A lysine on a short helix of the target, a VOC domain-containing protein, offers a positive charge between an acidic loop and a largely hydrophobic patch. A 90-residue helical minibinder spans all three. Every structure and outcome here is a computed view of that interface, with nothing measured in a lab.

Target sequence: MELKFSHVDVLVQDLEAACAYYARILKARISRTQVWERGGLHVRYAVALIGQERFMLVQPLAGNLKQLLDCAGEGMIYRHCYSTPDIEFAYDELIASGVQPEDENGNPLARADLQSPSGTRILWLPKQFGHFSIEILEERTLEAFIEGAFA

Starting binder: SRPLTPEEKAEREKNEKLVVEVMKKMIKRFGRTPEMVNLQMQLIEAQVKADVLEKFFEENINSTVEQLFAAMRVLIAKLREQKAAEAAAQ

Predicted complex (target, then binder):
Amino acid sequence: MELKFSHVDVLVQDLEAACAYYARILKARISRTQVWERGGLHVRYAVALIGQERFMLVQPLAGNLKQLLDCAGEGMIYRHCYSTPDIEFAYDELIASGVQPEDENGNPLARADLQSPSGTRILWLPKQFGHFSIEILEERTLEAFIEGAFA
Amino acid sequence: SRPLTPEEKAEREKNEKLVVEVMKKMIKRFGRTPEMVNLQMQLIEAQVKADVLEKFFEENINSTVEQLFAAMRVLIAKLREQKAAEAAAQ
Repeated sequence: MELKFSHVDVLVQDLEAACAYYARILKARISRTQVWERGGLHVRYAVALIGQERFMLVQPLAGNLKQLLDCAGEGMIYRHCYSTPDIEFAYDELIASGVQPEDENGNPLARADLQSPSGTRILWLPKQFGHFSIEILEERTLEAFIEGAFA
Repeated sequence: SRPLTPEEKAEREKNEKLVVEVMKKMIKRFGRTPEMVNLQMQLIEAQVKADVLEKFFEENINSTVEQLFAAMRVLIAKLREQKAAEAAAQ
């Protein structure tokens, strides 16, 4: 599969305060705030452009990420996110390599369930070797989504 | 797959808050390290019940952090097997 680094997710307790801080202190370009609710994800988020790097500032409202934020606190880089031009090929290559892709809840993701929860198709790697989550997103819909966030 | 009743939703939320409180104790005793956070997220994803997690913490109160992490992996595997078995039975 072809992979391109896209962004990291940073969990925050107060999205507006975080956005204002990085805009003021690091001259970050901040997108509008949006809500993502699907399956086990219910989050508020904004894209922050800091230098030449993309950050997703994520405030969980409910579900597994909210439980994690509540027990472990804010400010961690929770997820490393990559994009791929062909998410179905990426899925099939992972299966062929003996890796079962997961959904947002850590359950096995069936190929038929590669759905676009906000116009972007996503899969997650199993949590192995690691202390962080890896997310792979469909490039076309992700870039359209990020572009729309700054419109 | 069916909507939860208000009573079922309240019970789920109560359990979630109790799990968070046990996980805070685990962090206080064993540290907020990347591995602790990762394993706690795996327990959350596996929908660990608060009474199970509380008993687990009590059983491991005197463990080293390495022993605790090994025990967490065993618990996660067990919970995943139970979840898979329940799904297969339906």

That lysine, Lys127, forms a salt bridge with Glu45 on the binder's helix 2. From the same helix, Val37, Met41 and Ile44 cover the patch around target Leu68, while helix 1 lies across target Gln67 and Cys71. Each candidate mutates the incumbent, the best binder so far.

## Positions 20 and 83

What do Val20 to Tyr and Lys83 to Leu do? Predicted binding is much weaker, with no reliable pose. On helix 1, Val20 fits against target Gln67, Asp70 and Cys71, where tyrosine may be too bulky. On helix 4, leucine cannot reproduce lysine's hydrogen bond to target Asn107.

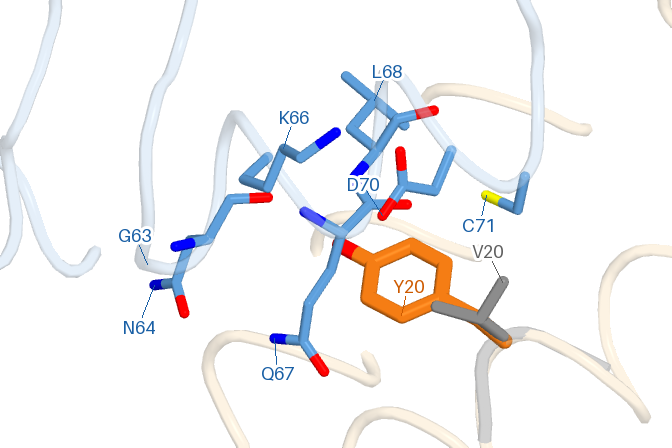
Val20 to Tyr, overlaid on the incumbent's pose (old side chain gray, new orange), near target Gln67 and Cys71 (blue). Throughout, dashed lines are the polar contacts of just the one model drawn; some don't hold up in repeat predictions, and the text doesn't count them.

## Positions 38 and 45

How does helix 2 take Asn38 to Ser with Glu45 to Arg? The pair is predicted to be severely damaging, leaving the pose uncertain. Serine may fall short of the target Gly130 backbone, which Asn38 hydrogen-bonds, and arginine probably repels target Lys127.

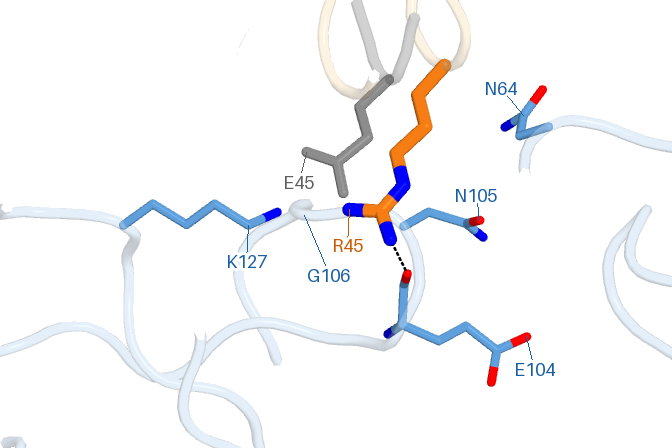
Glu45 to Arg near target Asn105 and Lys127.

## Positions 23, 32 and 35

What about Met23 to Arg, Arg32 to Asn and Glu35 to Arg? They are expected to reduce affinity sharply. Arg23 adds a hydrogen bond to target Gln67, Asn32 keeps the one to target Ala72, and Arg35 reaches target His131. Despite these and other gains, binder Val20 loses target Cys71 and binder Met41 loses target Asn64, which may matter more.

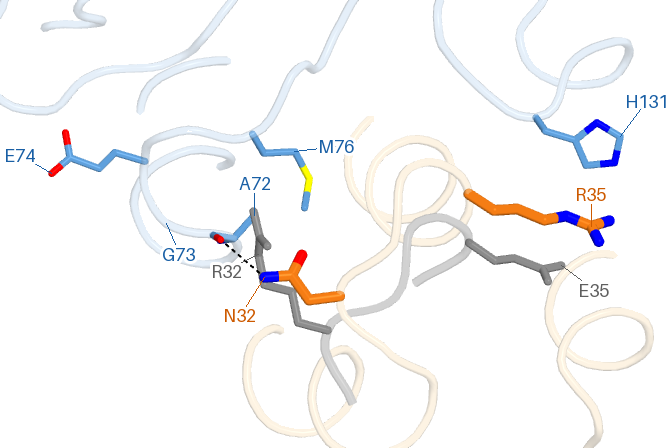
Arg32 to Asn and Glu35 to Arg near target Ala72 and His131.

## Positions 16, 32 and 45

How do Glu16 to Arg, Arg32 to Ile and Glu45 to Thr fare? They are predicted to destabilize the complex greatly, and no clear pose emerges. In the incumbent, Glu16 rests on target Gln67. Isoleucine's side chain cannot hydrogen-bond from the binder's loop to target Ala72, and threonine cannot form the salt bridge.

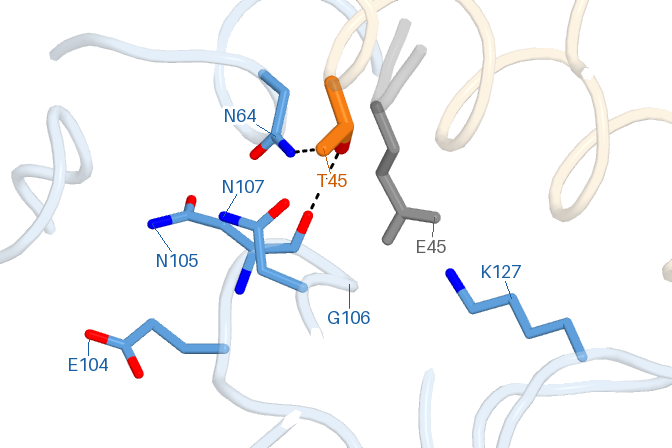
Glu45 to Thr near target Asn105, Gly106 and Lys127.

## Positions 34, 45 and 83

What follows from Pro34 to Tyr, Glu45 to Thr and Lys83 to Leu? Predicted binding is far weaker. Tyr34, early in helix 2, finds new contacts with target Ile77, His131 and Phe132. But the pose shifts, and positions 45 and 83 lose their links to target Lys127 and Asn107, apparently outweighing the aromatic packing.

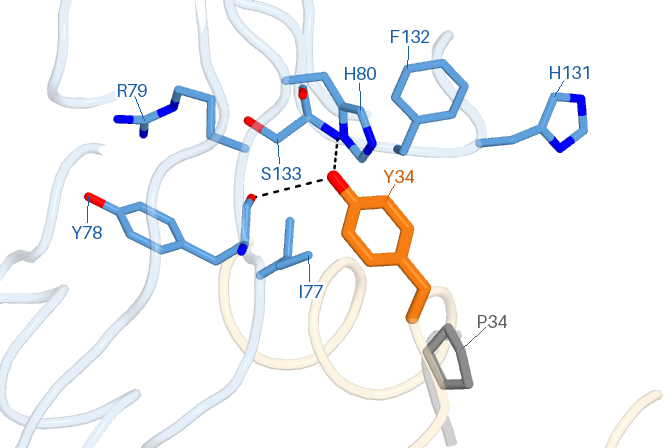
Pro34 to Tyr near target Ile77, His131 and Phe132.

## Positions 37, 38 and 45

What happens with Val37 to Leu, Asn38 to Trp and Glu45 to His? The set is predicted to be highly damaging, and its placement is unclear. Larger side chains may crowd target Leu68 and Met76 at position 37, and target Gly130 and His131 at 38. Histidine also removes the salt bridge's negative charge.

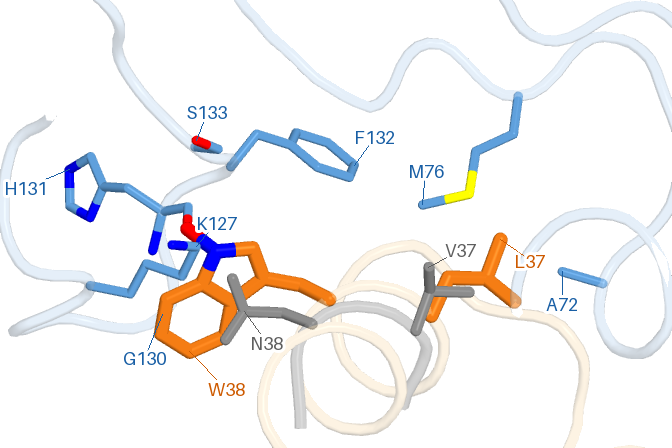
Asn38 to Trp and Val37 to Leu near target Met76 and His131.

## Positions 34, 38 and 44

And Pro34 to Asn, Asn38 to Ser and Ile44 to Ser? Expected affinity falls steeply, without a dependable pose. Pro34 has no steady target partner, but Ile44 lies against target Asn64, Gln67 and Leu68, a surface that small, polar serine probably covers poorly.

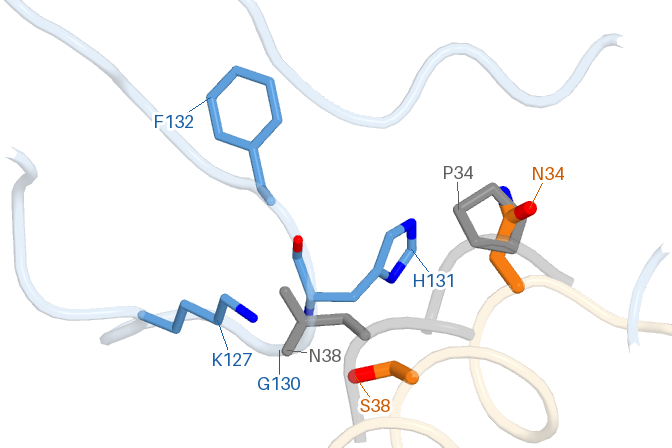
Asn38 to Ser and Pro34 to Asn near target Gly130 and His131.

## Positions 27, 38 and 44

Where do Ile27 to Tyr, Asn38 to Ser and Ile44 to Asn lead? Predicted binding is much weaker, and the pose is unresolved. Tyrosine may not fit where helix 1 meets target Ala72, while the helix 2 mutations put both a hydrogen bond and hydrophobic packing at risk.

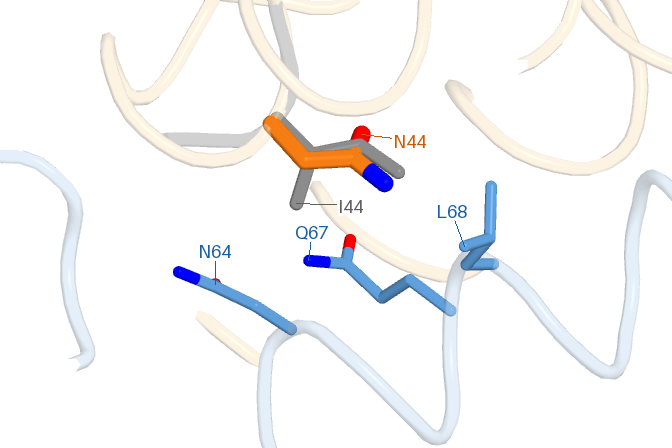
Ile44 to Asn, overlaid on the incumbent's pose, near target Asn64, Gln67 and Leu68.

## Positions 23, 41 and 44

What comes of Met23 to Arg, Met41 to Leu and Ile44 to His? They are predicted to destabilize the complex severely, leaving no trustworthy pose. Flexible Met41 nestles among target Asn64, Leu65, Leu68 and Tyr78, and branched leucine may fit less well. The other mutations bring polar groups to hydrophobic contacts.

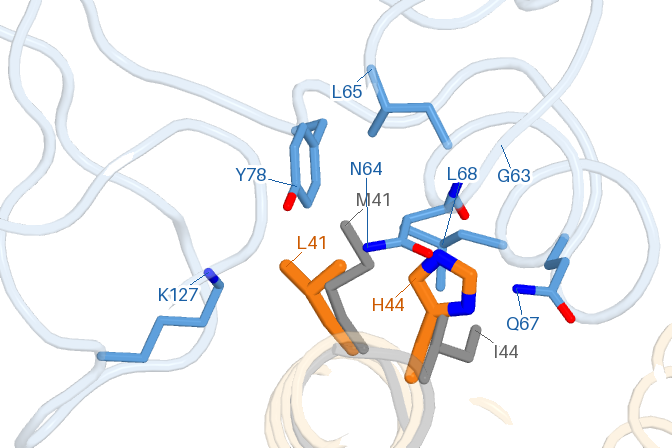
Met41 to Leu and Ile44 to His, overlaid on the incumbent's pose, near target Leu68 and Tyr78.

## Positions 32 and 45

How about Arg32 to Tyr with Glu45 to Asn? This candidate is expected to reduce affinity greatly and cannot be placed reliably. Both mutations remove charges that plausibly suit their target partners, the Ala72 backbone and Lys127.

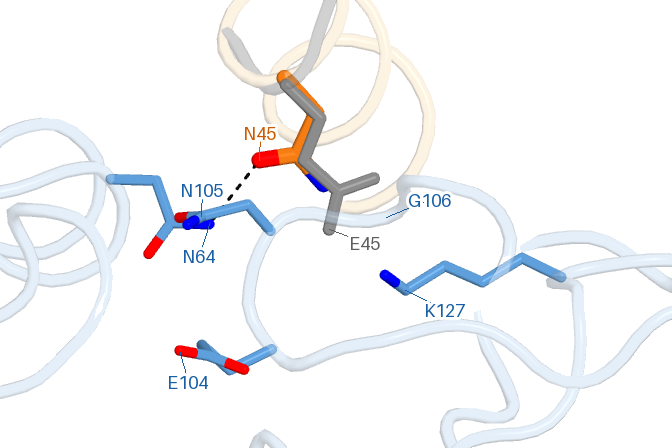
Glu45 to Asn near target Asn105 and Lys127.

## Positions 16, 20 and 45

What is the effect of Glu16 to Asp, Val20 to Ala and Glu45 to Ser? Predicted binding is far weaker, with the pose in doubt. All three shorten side chains, probably thinning contact around target Gln67 while giving up the salt bridge.

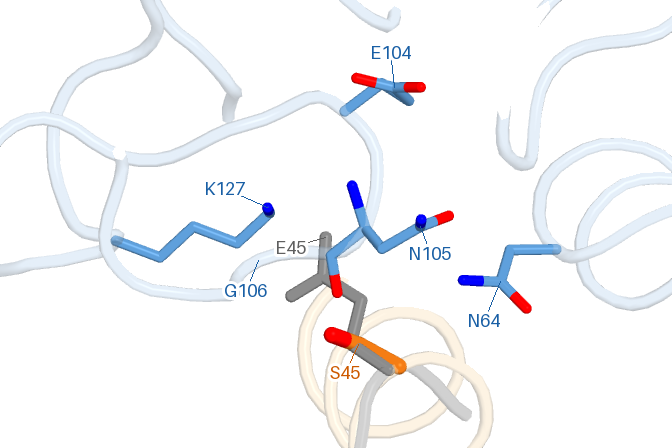
Glu45 to Ser, overlaid on the incumbent's pose, near target Asn105 and Lys127.

## Positions 23 and 24

How does helix 1 take Met23 to Val and Lys24 to Thr? The pair is predicted to be very damaging, yielding no convincing pose. Both original side chains reach target Cys71. Their shorter, beta-branched replacements may miss it, and generally suit helices less well.

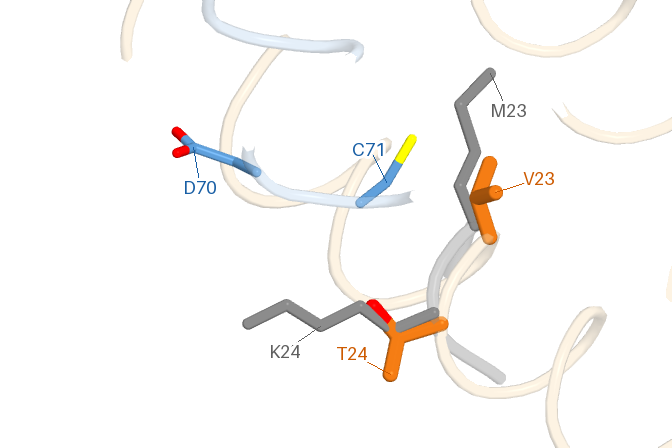
Lys24 to Thr and Met23 to Val, overlaid on the incumbent's pose, near target Asp70 and Cys71.

## Positions 20, 38 and 44

How do Val20 to Leu, Asn38 to Gln and Ile44 to Asn turn out? They are expected to reduce affinity drastically, and the binder finds no settled pose. Leu20 and Gln38 keep the original chemistry but add a carbon, which may spoil the fit at target Cys71 and Gly130, respectively. Asn44 again puts a polar group where isoleucine covers target Leu68.

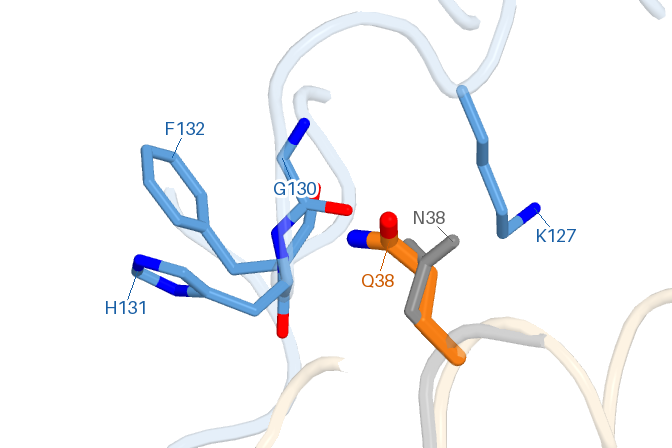
Asn38 to Gln, overlaid on the incumbent's pose, near target Gly130 and His131.

## Positions 33 and 43

What do Thr33 to Ser and Leu43 to Phe do? They are predicted to be advantageous, and this candidate replaces the starting binder as the incumbent. Neither position, in the loop and helix 2 respectively, steadily touches the target before or after. Yet binder Arg32 now packs against target Ala72, and binder Glu35 hydrogen-bonds to target His131, suggesting an indirect adjustment.

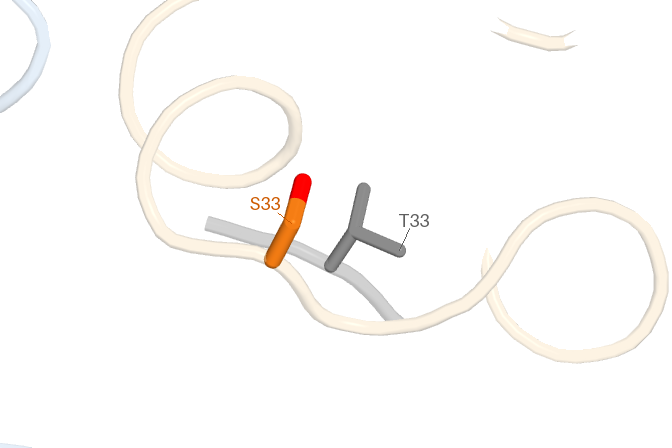
Thr33 to Ser, with no target residue near enough to draw.

## Positions 13 and 84

What about Glu13 to Ala with Ala84 to Arg? Predicted binding is weaker, so the incumbent stays. These positions, on helices 1 and 4, have no lasting target partner in either version. Binder Asn38 gains some packing against target Gly130, so the contacts do not explain the decline.

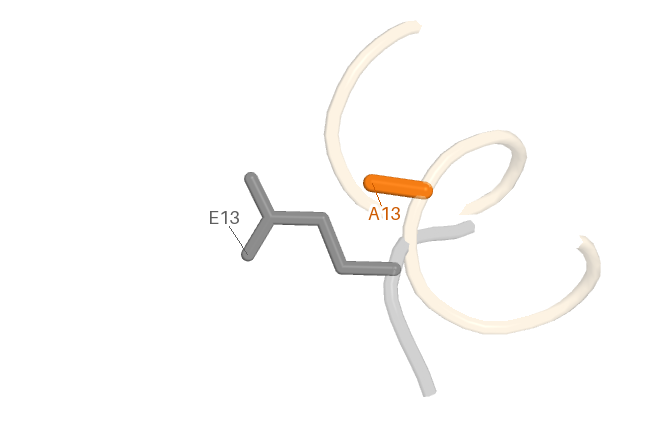
Glu13 to Ala, with no target residue close enough to show.

## Positions 27, 40 and 59

What comes of Ile27 to Val, Gln40 to Leu and Glu59 to Ala? Together they are expected to enhance affinity, and all three carry forward into a new incumbent. Val27 only grazes target Cys71 and Ala72, whereas isoleucine rests against the latter. On helix 2, Leu40 keeps glutamine's faint contact with target Cys71 and also brushes target Leu68, a patch that plausibly suits a nonpolar side chain. Position 59, on helix 3, makes no steady contact either way.

The clearer gains lie elsewhere. Binder Arg32 and Asn38 add hydrogen bonds to the backbones of target Gly73 and Lys127, respectively, and binder Val37 reaches target Tyr78. No single mutation can take the credit.

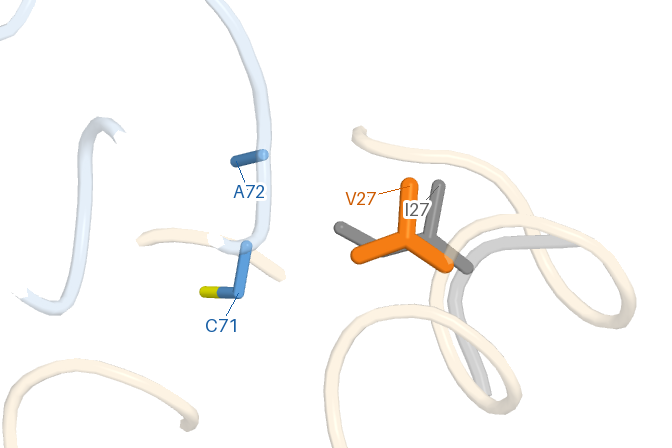
Ile27 to Val near target Cys71 and Ala72.

## Positions 16, 40 and 42

How do Glu16 to Ser, Leu40 to Val and Gln42 to Glu fare? They are predicted to destabilize the complex and are not kept. Ser16 hydrogen-bonds to target Gln67, Val40 sits more firmly on target Leu68 and Cys71, and Glu42 touches target Lys127 as glutamine does. However, binder Val37 loses target Tyr78, and Lys127 loses its hydrogen bond with binder Asn38 and its packing with binder Glu45. A second acid may disturb the arrangement around that lysine.

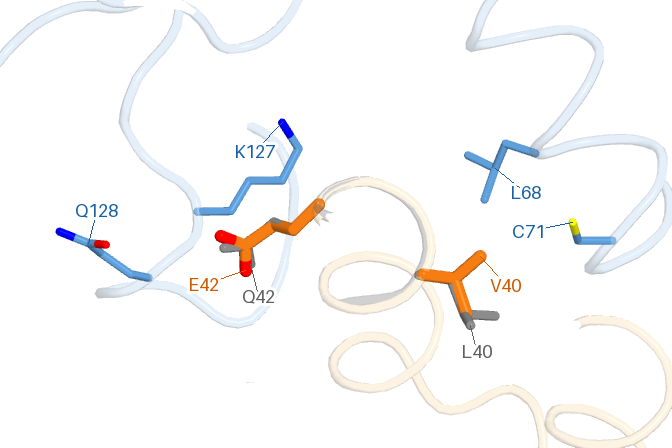
Gln42 to Glu and Leu40 to Val near target Leu68, Cys71 and Lys127.

## What this target wants

The best design carries Ile27 to Val, Thr33 to Ser, Gln40 to Leu, Leu43 to Phe and Glu59 to Ala. Its predicted binding is far stronger than the starting binder's, and its interface is modelled with confidence.

Final binder: SRPLTPEEKAEREKNEKLVVEVMKKMVKRFGRSPEMVNLLMQFIEAQVKADVLEKFFEANINSTVEQLFAAMRVLIAKLREQKAAEAAAQ

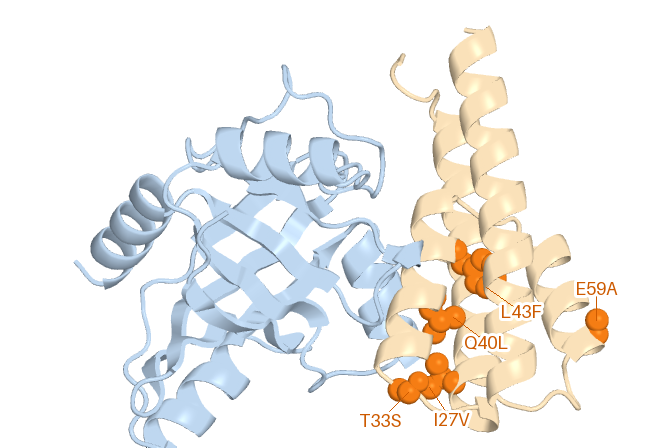
The final complex, with the target pale blue, the binder pale orange and the side chains that differ from the start as orange spheres.

The predictions favor a hydrophobic stripe on the binder's helix 2, with Val37, Met41 and Ile44 covering target Leu68 and its neighbors. On helix 1, they favor compact Val20 and the longer Met23 and Lys24 against target Cys71.

Polar anchors surround that core. Binder Glu45 pairs with target Lys127, despite the nearby like charge of target Glu102. Binder Asn38 hydrogen-bonds to the target backbone at Lys127 and Gly130, and binder Arg32 does so from Ala72 through Glu74. Binder Glu35, Arg80 and Lys83 add hydrogen bonds to target His131, Gln128 and Asn107, respectively.

The predictions disfavor candidates that remove the acid at 45, make 44 polar, resize 20 or 38, or replace Arg32, though none of these mutations is tested alone. The favored approach keeps those residues and varies positions at or beyond the rim of the interface, where mutations appear to help the existing anchors settle against the target.